# Mutating an antibody against a cubilin CUB domain

Target, a CUB domain of human cubilin: CGESLSGINGSFSYRSPDVGYVHDVNCFWVIKTEMGKVLRITFTFFRLESMDNCPHEFLQVYDGDSSSAFQLGRFCGSSLPHELLSSDNALYFHLYSEHLRNGRGFTVRWETQ

Starting antibody Fv, numbered sequentially along each chain: VH: QVQLQQSGPGLVKPSGTLSLTCAVSGASVSDIGIWSWVRQSPGRGLEWIGGIFHGETTNYSPSLKSRVTMSVDQPKNQFSLHLTSVTAADTAVYYCARFKRRRAYWGQGTLVTVSS VL: DIQLTQSPSSLSVSVGDRVTITCRASQAIEDYLAWYQQKPGKAPKLLLYAADVLQSGVPSRFSGSGSGTDFTLTISSLQPEDFATYYCQHYGSYYFFGGGTKVEIK

Here is the predicted structure of the unmutated complex.
């Protein structure tokens, strides 16, 4: 699950199954825009397990094109994460869950600046 | 394979500080998991002392929060427990652990005795 | 704070018996509950998570039920290797354990 995405602007989303649950979710997305530009992302839907410090289920966002990049934030719960801005032309996303229930997911929109 | 190896003194004087270290192999201490300390005594069973969530944010048991600190040493791939102002009630077997929802990894356990 | 109350604190039972252990949470915790088995001198071993999901390699005679505040661990036909102490654990922002239930040979 996950994909490599490119372009000036766009959107991607993930949704859990309608019923039941899925074990061992590790999904990865990368967004790249034009060299020399930065990405601005916003969330239009976000629902993951709601717990302090996101112990079991989260979306991790990295400021770069891999998981070795600087971590911008780790998000869980049902409130939309705040807007994020990359320092360069890429952002990397990791959805982690050991036990992902129905009704979970998110939608990300990006724009180039 | 993930392994947790504990070290630290097994005897601490009353009013002193209990200090233990857990060395991690087969994973990074920054990896996903709740890098925890748990203690066990005959009168109280298993007691979670606190944990470092995914190598970043620390949360402590409310009953021990005022006396406990935990830290990560990323270069050495270790995490540590410090419990201050100990009394005989803190005598226990101390375990380090990595908790995930579907997996738990435990250190070998260290008996720490608080005695003069 | 979430407190877990296990009962009974100990059981004296025979091989083949059906064993039932309960765990009550002071607040609703949905299914964020695990069960551990611990034998003397060893670290605890995870048996179940999500209240009723059996860990890989755990015999099918173990089962769990419950959600919210009331949870049960059942051993349908006790075997000699099942004499141990059993703990429930809530896992979330804090990792609280129940007081334990010692299952002893009669």
């Amino acid at each position: 699950c996950g994909e490599s995405l490119s372009g000036i602007n766009g959107s991607f989303s993930y949704r859990s199954p309608d019923v039941g649950y899925v074990h061992d979710v590790n999904c990865f997305w990368v967004i790249k825009t034009e060299m020399g530009k930065v990405l601005r992302i916003t969330f239009t839907f976000f629902r993951l397990e709601s717990m302090d410090n996101c112990p079991h289920e989260f979306l991790q966002v990295y400021d770069g094109d891999s998981s070795s990049a600087f971590q911008l934030g780790r998000f869980c719960g049902s409130s939309l994460p705040h807007e994020l801005l990359s320092s360069d032309n890429a952002l990397y996303f990791h959805l982690y869950s050991e036990h992902l229930r129905n009704g979970r997911g998110f939608t990300v929109r990006w724009e180039t600046q | 394979q993930v392994q947790l190896q504990q070290s630290g003194p097994g005897l601490v004087k009353p009013s002193g500080t209990l200090s233990l270290t857990c060395a991690v192999s087969g994973a990074s201490v920054s990896d996903i998991g709740i890098w925890s300390w748990v203690r066990q005594s005959p009168g109280r069973g298993l007691e979670w002392i606190g944990g470092i969530f995914h190598g970043e944010t620390t949360n402590y048991s409310p009953s021990l929060k005022s006396r406990v600190t935990m830290s990560v040493d990323q270069p050495k791939n270790q995490f540590s427990l410090h419990l201050t102002s100990v009394t005989a009630a803190d005598t226990a077997v101390y375990y380090c652990a990595r908790f995930k929802r579907r997996r738990a990894y435990w250190g070998q356990g260290t008996l720490v005795t608080v005695s003069s | 704070d979430i407190q877990l109350t296990q009962s009974p604190s100990s059981l004296s039972v025979s091989v083949g018996d059906r064993v039932t252990i309960t765990c009550r949470a002071s607040q609703a915790i949905e299914d964020y509950l695990a069960w551990y088995q611990q034998k003397p001198g060893k670290a605890p071993k995870l048996l179940l998570y999500a209240a009723d999901v059996l860990q890989s390699g755990v015999p099918s005679r173990f089962s769990g039920s419950g959600s919210g505040t009331d949870f049960t661990l059942t051993i349908s036909s006790l075997q000699p290797e099942d004499f141990a102490t059993y703990y429930c654990q809530h896992y979330g922002s804090y990792y609280f354990f129940g007081g334990g239930t010692k299952v002893e040979i009669k």

All structures and outcomes here are computed predictions, with no experimental check.

## The CDR3 loops and their neighbours

Q: Does heavy R103K + light S93M reduce binding to the target?

A: Yes, predicted binding falls sharply. Light S93 rests against target D52 and hydrogen bonds to its backbone, while heavy R103 has no steady target contact. Methionine adds bulk and lacks a hydroxyl, which may spoil that fit, but the candidate cannot be placed reliably and either mutation could be responsible.

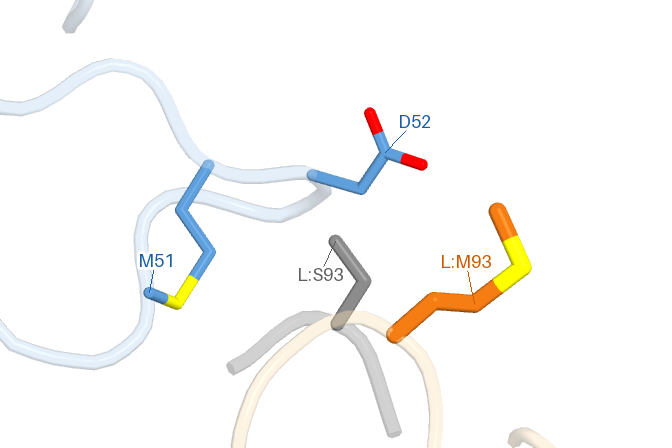
Light S93M beside target M51 and D52, with the old side chain gray, the new one orange and target residues blue. The close-ups each come from a single predicted structure, whose polar contacts are dashed; the text follows the consensus of the predictions, so the two can differ.

Q: How does heavy K100L + light Y91I alter the interaction?

A: The modelled interaction is diminished. In the starting design, heavy K100 lies against target E98 and light Y91 against target H56. Losing a positive charge near an acid may cost something, as may replacing the ring with a branched side chain, though the new contacts are uncertain.

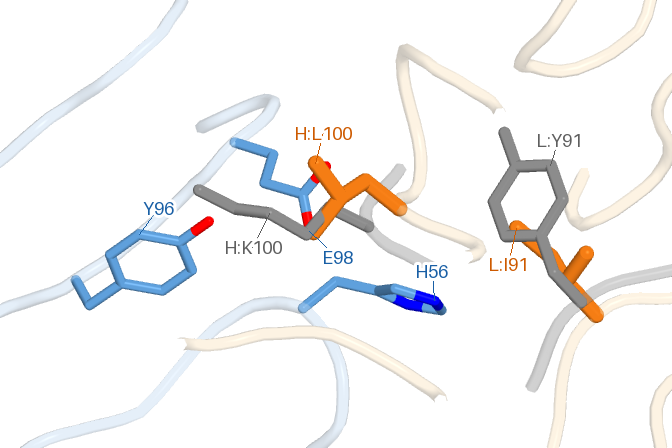
Light Y91I + heavy K100L with target H56, Y96 and E98.

Q: Does heavy I34R + heavy H54Q + heavy K100N weaken the interaction?

A: Yes, it is predicted to weaken greatly. Heavy I34 and H54 both touch target P55, and H54 also meets target F58 and R74 and hydrogen bonds to the backbone of target C54 and P55. Flexible polar replacements may fit this patch poorly, while heavy N100 removes a charge near target E98. No dependable pose emerges, and the starting design remains the running best.

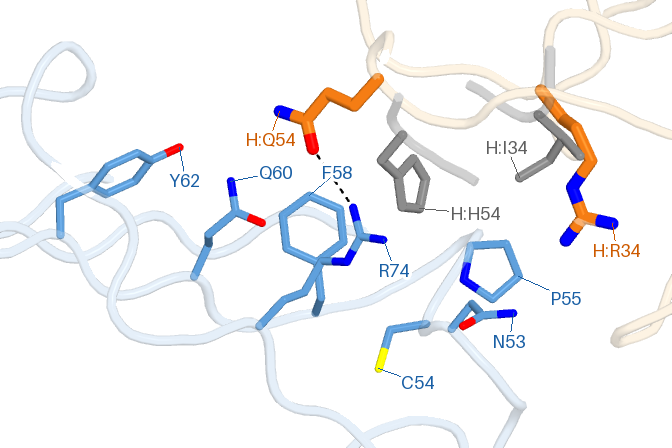
Heavy H54Q + heavy I34R near target C54, P55, F58 and R74.

Q: Briefly, what is the expected effect of heavy R102N + light G92S?

A: It is expected to enhance binding, and both mutations enter the running best. Heavy R102 touches target H23, forms a salt bridge with target D24 and bonds through its backbone to target E98, whereas N102 has no steady contact. Light S92, like the glycine, only grazes target M51, P55 and H56. Nearby, heavy R101 trades its bonds to target E49 and H56 for one to the E98 backbone, and light Y32 and Y91 make new contacts with target H56. That rearrangement may outweigh the losses.

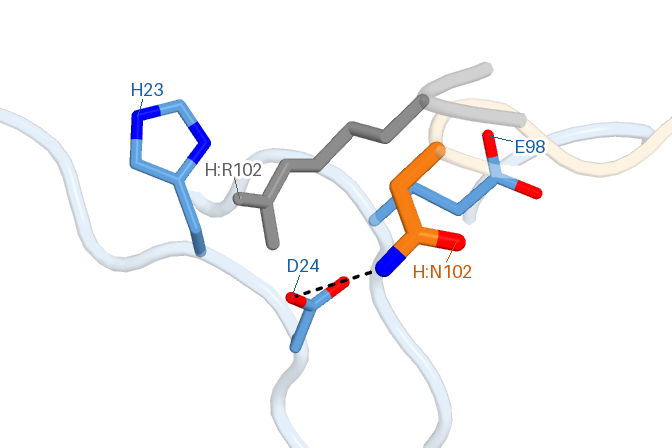
Heavy R102N with target H23, D24 and E98.

## The light-chain loops and heavy CDR2

Q: Does light V53I + light Y94L reduce binding?

A: Yes, computed binding drops far below the running best. Neither original residue steadily touches the target, and the candidate's pose is uncertain, so contacts do not explain the loss.

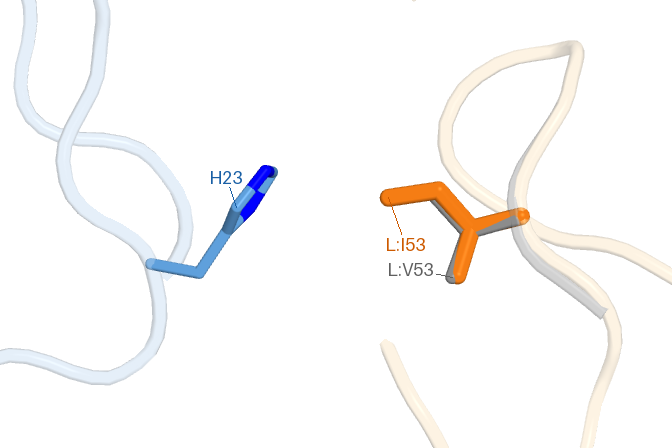
Light V53I near target H23, laid onto the earlier design's pose.

Q: How does heavy E56V + light Y91K alter the interaction?

A: The predicted interaction is greatly diminished. Valine cannot keep the salt bridge from heavy E56 to target R74. Light Y91 bonds through its backbone to target H56, and a positive charge may be unwelcome there. Without a reliable pose, both explanations are tentative.

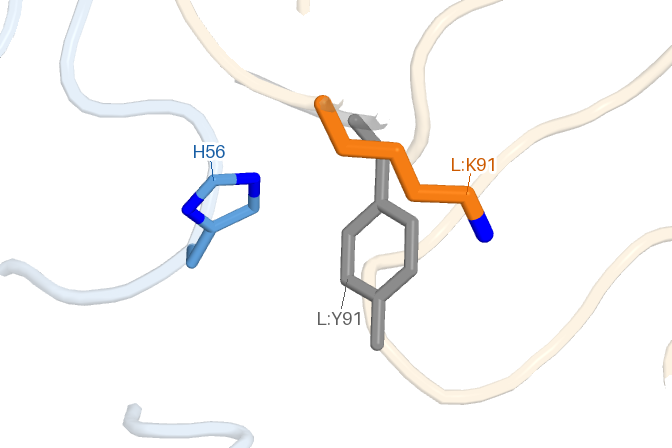
Light Y91K beside target H56.

Q: Does light E30D + light Y32F + light Y91E weaken the interaction?

A: Yes, the modelled interaction is much weaker. Light E30 pairs with target R101 but lies near the like-charged target E49, and aspartate keeps that charge with less reach. Light Y32 hydrogen bonds to target E49, and both it and light Y91 contact target H56. Losing the light Y32 hydroxyl is a plausible cost, but it is not isolated and the new geometry is unresolved.

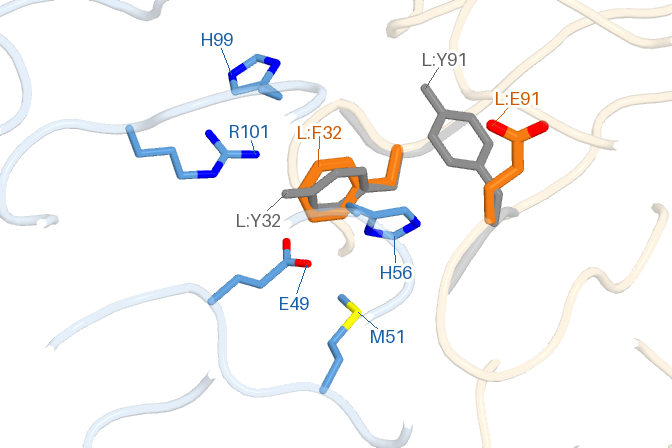
Light Y32F + light Y91E near target E49, H56 and R101, laid onto the earlier design's pose.

## Around target H23

Q: What effect should we expect from heavy R103D + heavy A104P + light V53I?

A: It is expected to enhance binding, and all three mutations are kept. Light I53 reaches target H23, where the smaller valine has no steady contact. The heavy positions make no steady contact before or after, though aspartate and proline might reshape their CDR3 loop. Light V53I also appears in the much poorer candidate with light Y94L, so its effect cannot be separated from its partners.

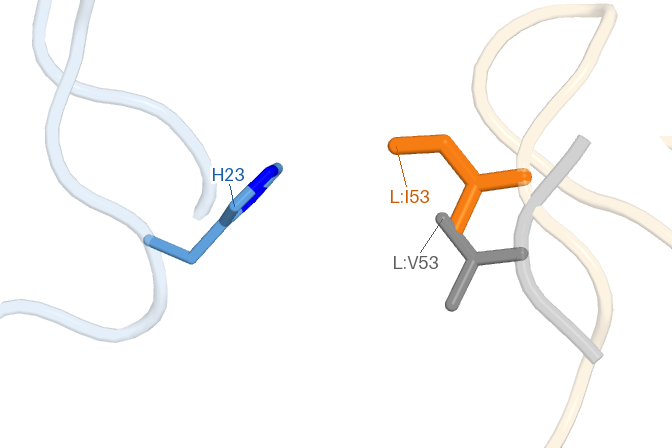
Light V53I beside target H23.

Q: Does heavy F99I + light I53F reduce binding?

A: No, predicted binding increases, making this the running best. Light F53 keeps the contact with target H23, and its flat ring may suit the histidine. Light Y49 gains a hydrogen bond to that same residue, heavy N102 meets target D24, and light Y32 leaves target H56 to lean on target R101. Heavy R101 loses a salt bridge to target D24. Heavy position 99 has no steady contact in either form, so any contribution is probably indirect.

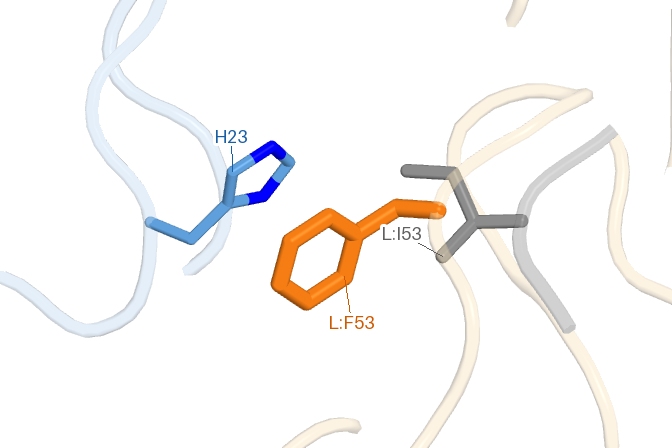
Light I53F beside target H23.

Q: How does heavy N102Q + light D31E + light F53L alter the interaction?

A: The computed interaction is diminished. The longer heavy Q102 leaves target D24 for target H23 and the backbone of target E98. Light E31 preserves the salt bridge to target R101, while light L53 moves from target H23 to target Y21 and H99. Heavy CDR2 loses contacts with target N53 and C54, which may outweigh the new salt bridges from heavy K100 and R101.

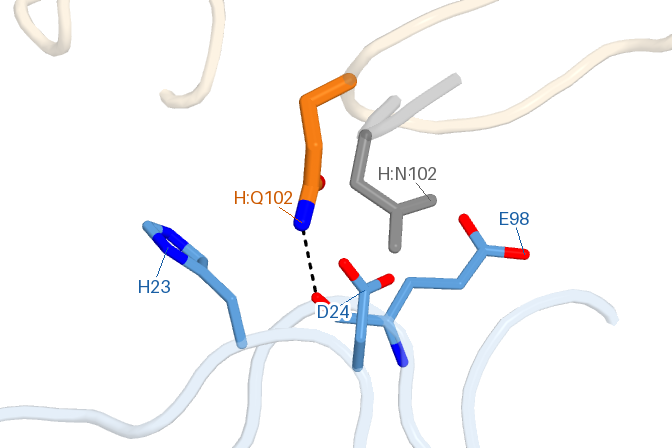
Heavy N102Q with target H23, D24 and E98, the old binder laid onto the new pose.

## Heavy CDR2 and the light-chain tyrosines

Q: Does heavy H54F + light Y32S weaken the interaction?

A: Yes, it is predicted to weaken severely. Heavy F54 still lies against target F58 and R74 but cannot make histidine's hydrogen bonds to the backbone of target C54 and P55. Light Y32 bonds to target E49 and R101 and touches target M51, whereas S32 only brushes E49. Both sites seem to favor a ring that can hydrogen bond, though their shares of the loss are unknown.

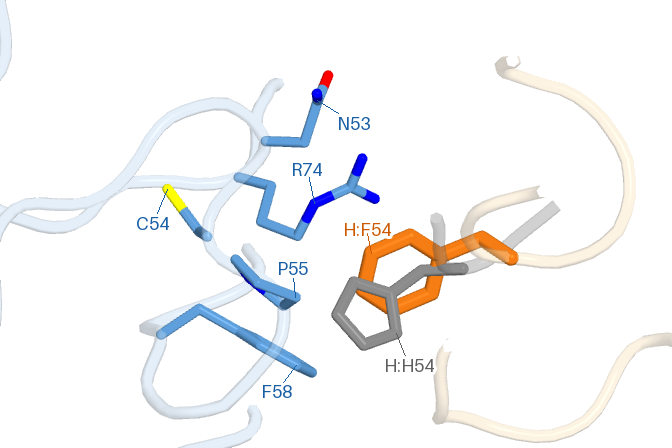
Heavy H54F with target N53, C54, P55, F58 and R74.

Q: In short, what is the expected effect of heavy T57S + light Y91E?

A: It is expected to have essentially no effect, and the running best stays. Heavy S57 loses threonine's hydrogen bond to target N53, and light E91 only skims target H56, where tyrosine makes fuller contact. New salt bridges from heavy K100 to target D24 and heavy R101 to target E49 may compensate. Light Y91 thus appears replaceable in this setting.

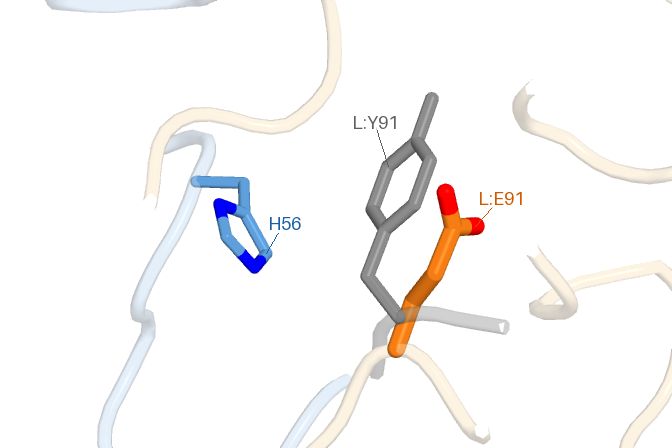
Light Y91E beside target H56.

Q: Does heavy T58D + light Y32I + light F53M reduce binding?

A: Yes, modelled binding is greatly reduced, and the pose shifts. Light I32 still touches target M51 but loses the bonds to target E49 and R101, suggesting that hydrophobic contact alone is insufficient here. Light M53 trades target H23 for target Y21, and heavy D58 loses a faint contact with target N53. Any of these could contribute.

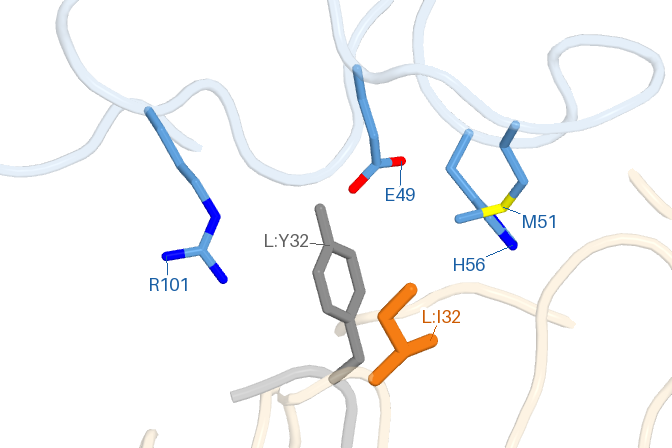
Light Y32I with target E49, M51, H56 and R101.

## The target's charged loop residues

Q: How does heavy N102R + light S93F alter the interaction?

A: The predicted interaction is diminished. Restoring heavy R102 recovers the salt bridge to target D24 and the contact with target H23. Light F93 still touches target D52 but loses serine's bond to its backbone, and light Y32 loses its bond to target E49. The added charge pairing apparently fails to offset these losses.

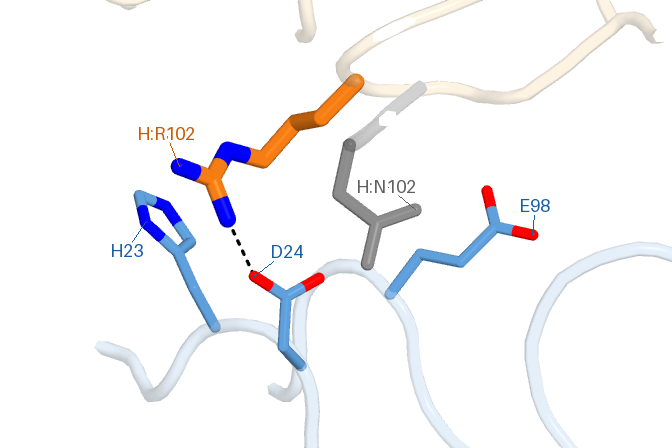
Heavy N102R with target H23, D24 and E98, the old binder laid onto the new pose.

Q: Does light D31E + light Y32S weaken the interaction?

A: Yes, the computed interaction is far weaker. Light E31 keeps the salt bridge to target R101, but light S32 scarcely reaches target E49 and M51 and loses tyrosine's hydrogen bonds. Heavy CDR2 also loses contacts with target N53 and C54. The missing tyrosine is the likelier cause, since every candidate replacing it fares much worse, although none changes it alone.

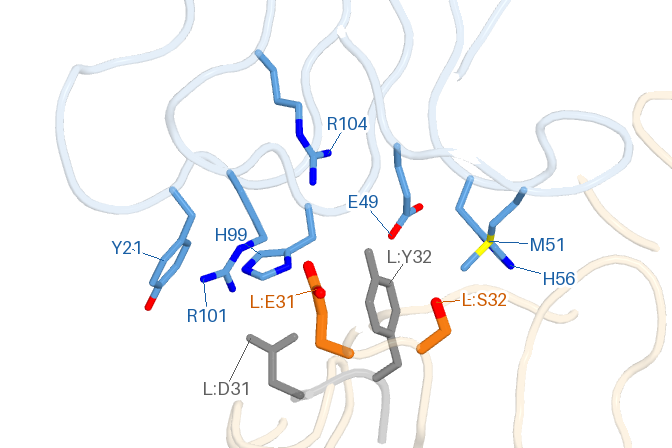
Light Y32S + light D31E near target E49, M51, H56 and R101.

## The whole interface

The best design overall carries heavy F99I + R102N + R103D + A104P and light V53F + G92S. It is predicted to bind far better than the start, with moderate confidence in the modelled interface.

Final sequence: VH: QVQLQQSGPGLVKPSGTLSLTCAVSGASVSDIGIWSWVRQSPGRGLEWIGGIFHGETTNYSPSLKSRVTMSVDQPKNQFSLHLTSVTAADTAVYYCARIKRNDPYWGQGTLVTVSS VL: DIQLTQSPSSLSVSVGDRVTITCRASQAIEDYLAWYQQKPGKAPKLLLYAADFLQSGVPSRFSGSGSGTDFTLTISSLQPEDFATYYCQHYSSYYFFGGGTKVEIK

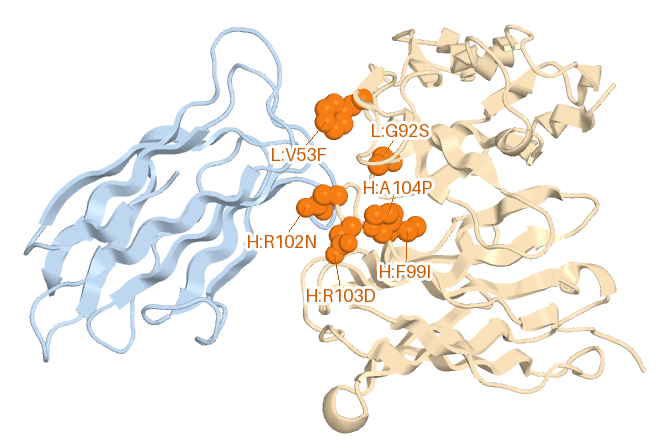
The final complex, with the target pale blue, the binder pale orange and side chains that differ from the start as orange spheres.

The predictions favor rings that both pack and hydrogen bond: tyrosine at light 32 against target E49, M51 and R101, and histidine at heavy 54 against the backbone of target C54 and P55. Hydrophobic heavy I32, I34 and F53 cover target P55, F58 and Y96, while heavy R101 holds target E98. On the light chain, the favored design has an acid at 31 for target R101, serine at 93 for the target D52 backbone, Y95 bonding to target H56, and F53 with Y49 against target H23.

The predictions argue against replacing light Y32, removing the hydrogen bonding of heavy H54, or putting a bulky hydrophobic residue at light 93. They also lean toward a short, neutral residue at heavy 102, and extra salt bridges do not reliably make up for lost packing and hydrogen bonds. Because every candidate combines mutations, each single-position preference remains an inference.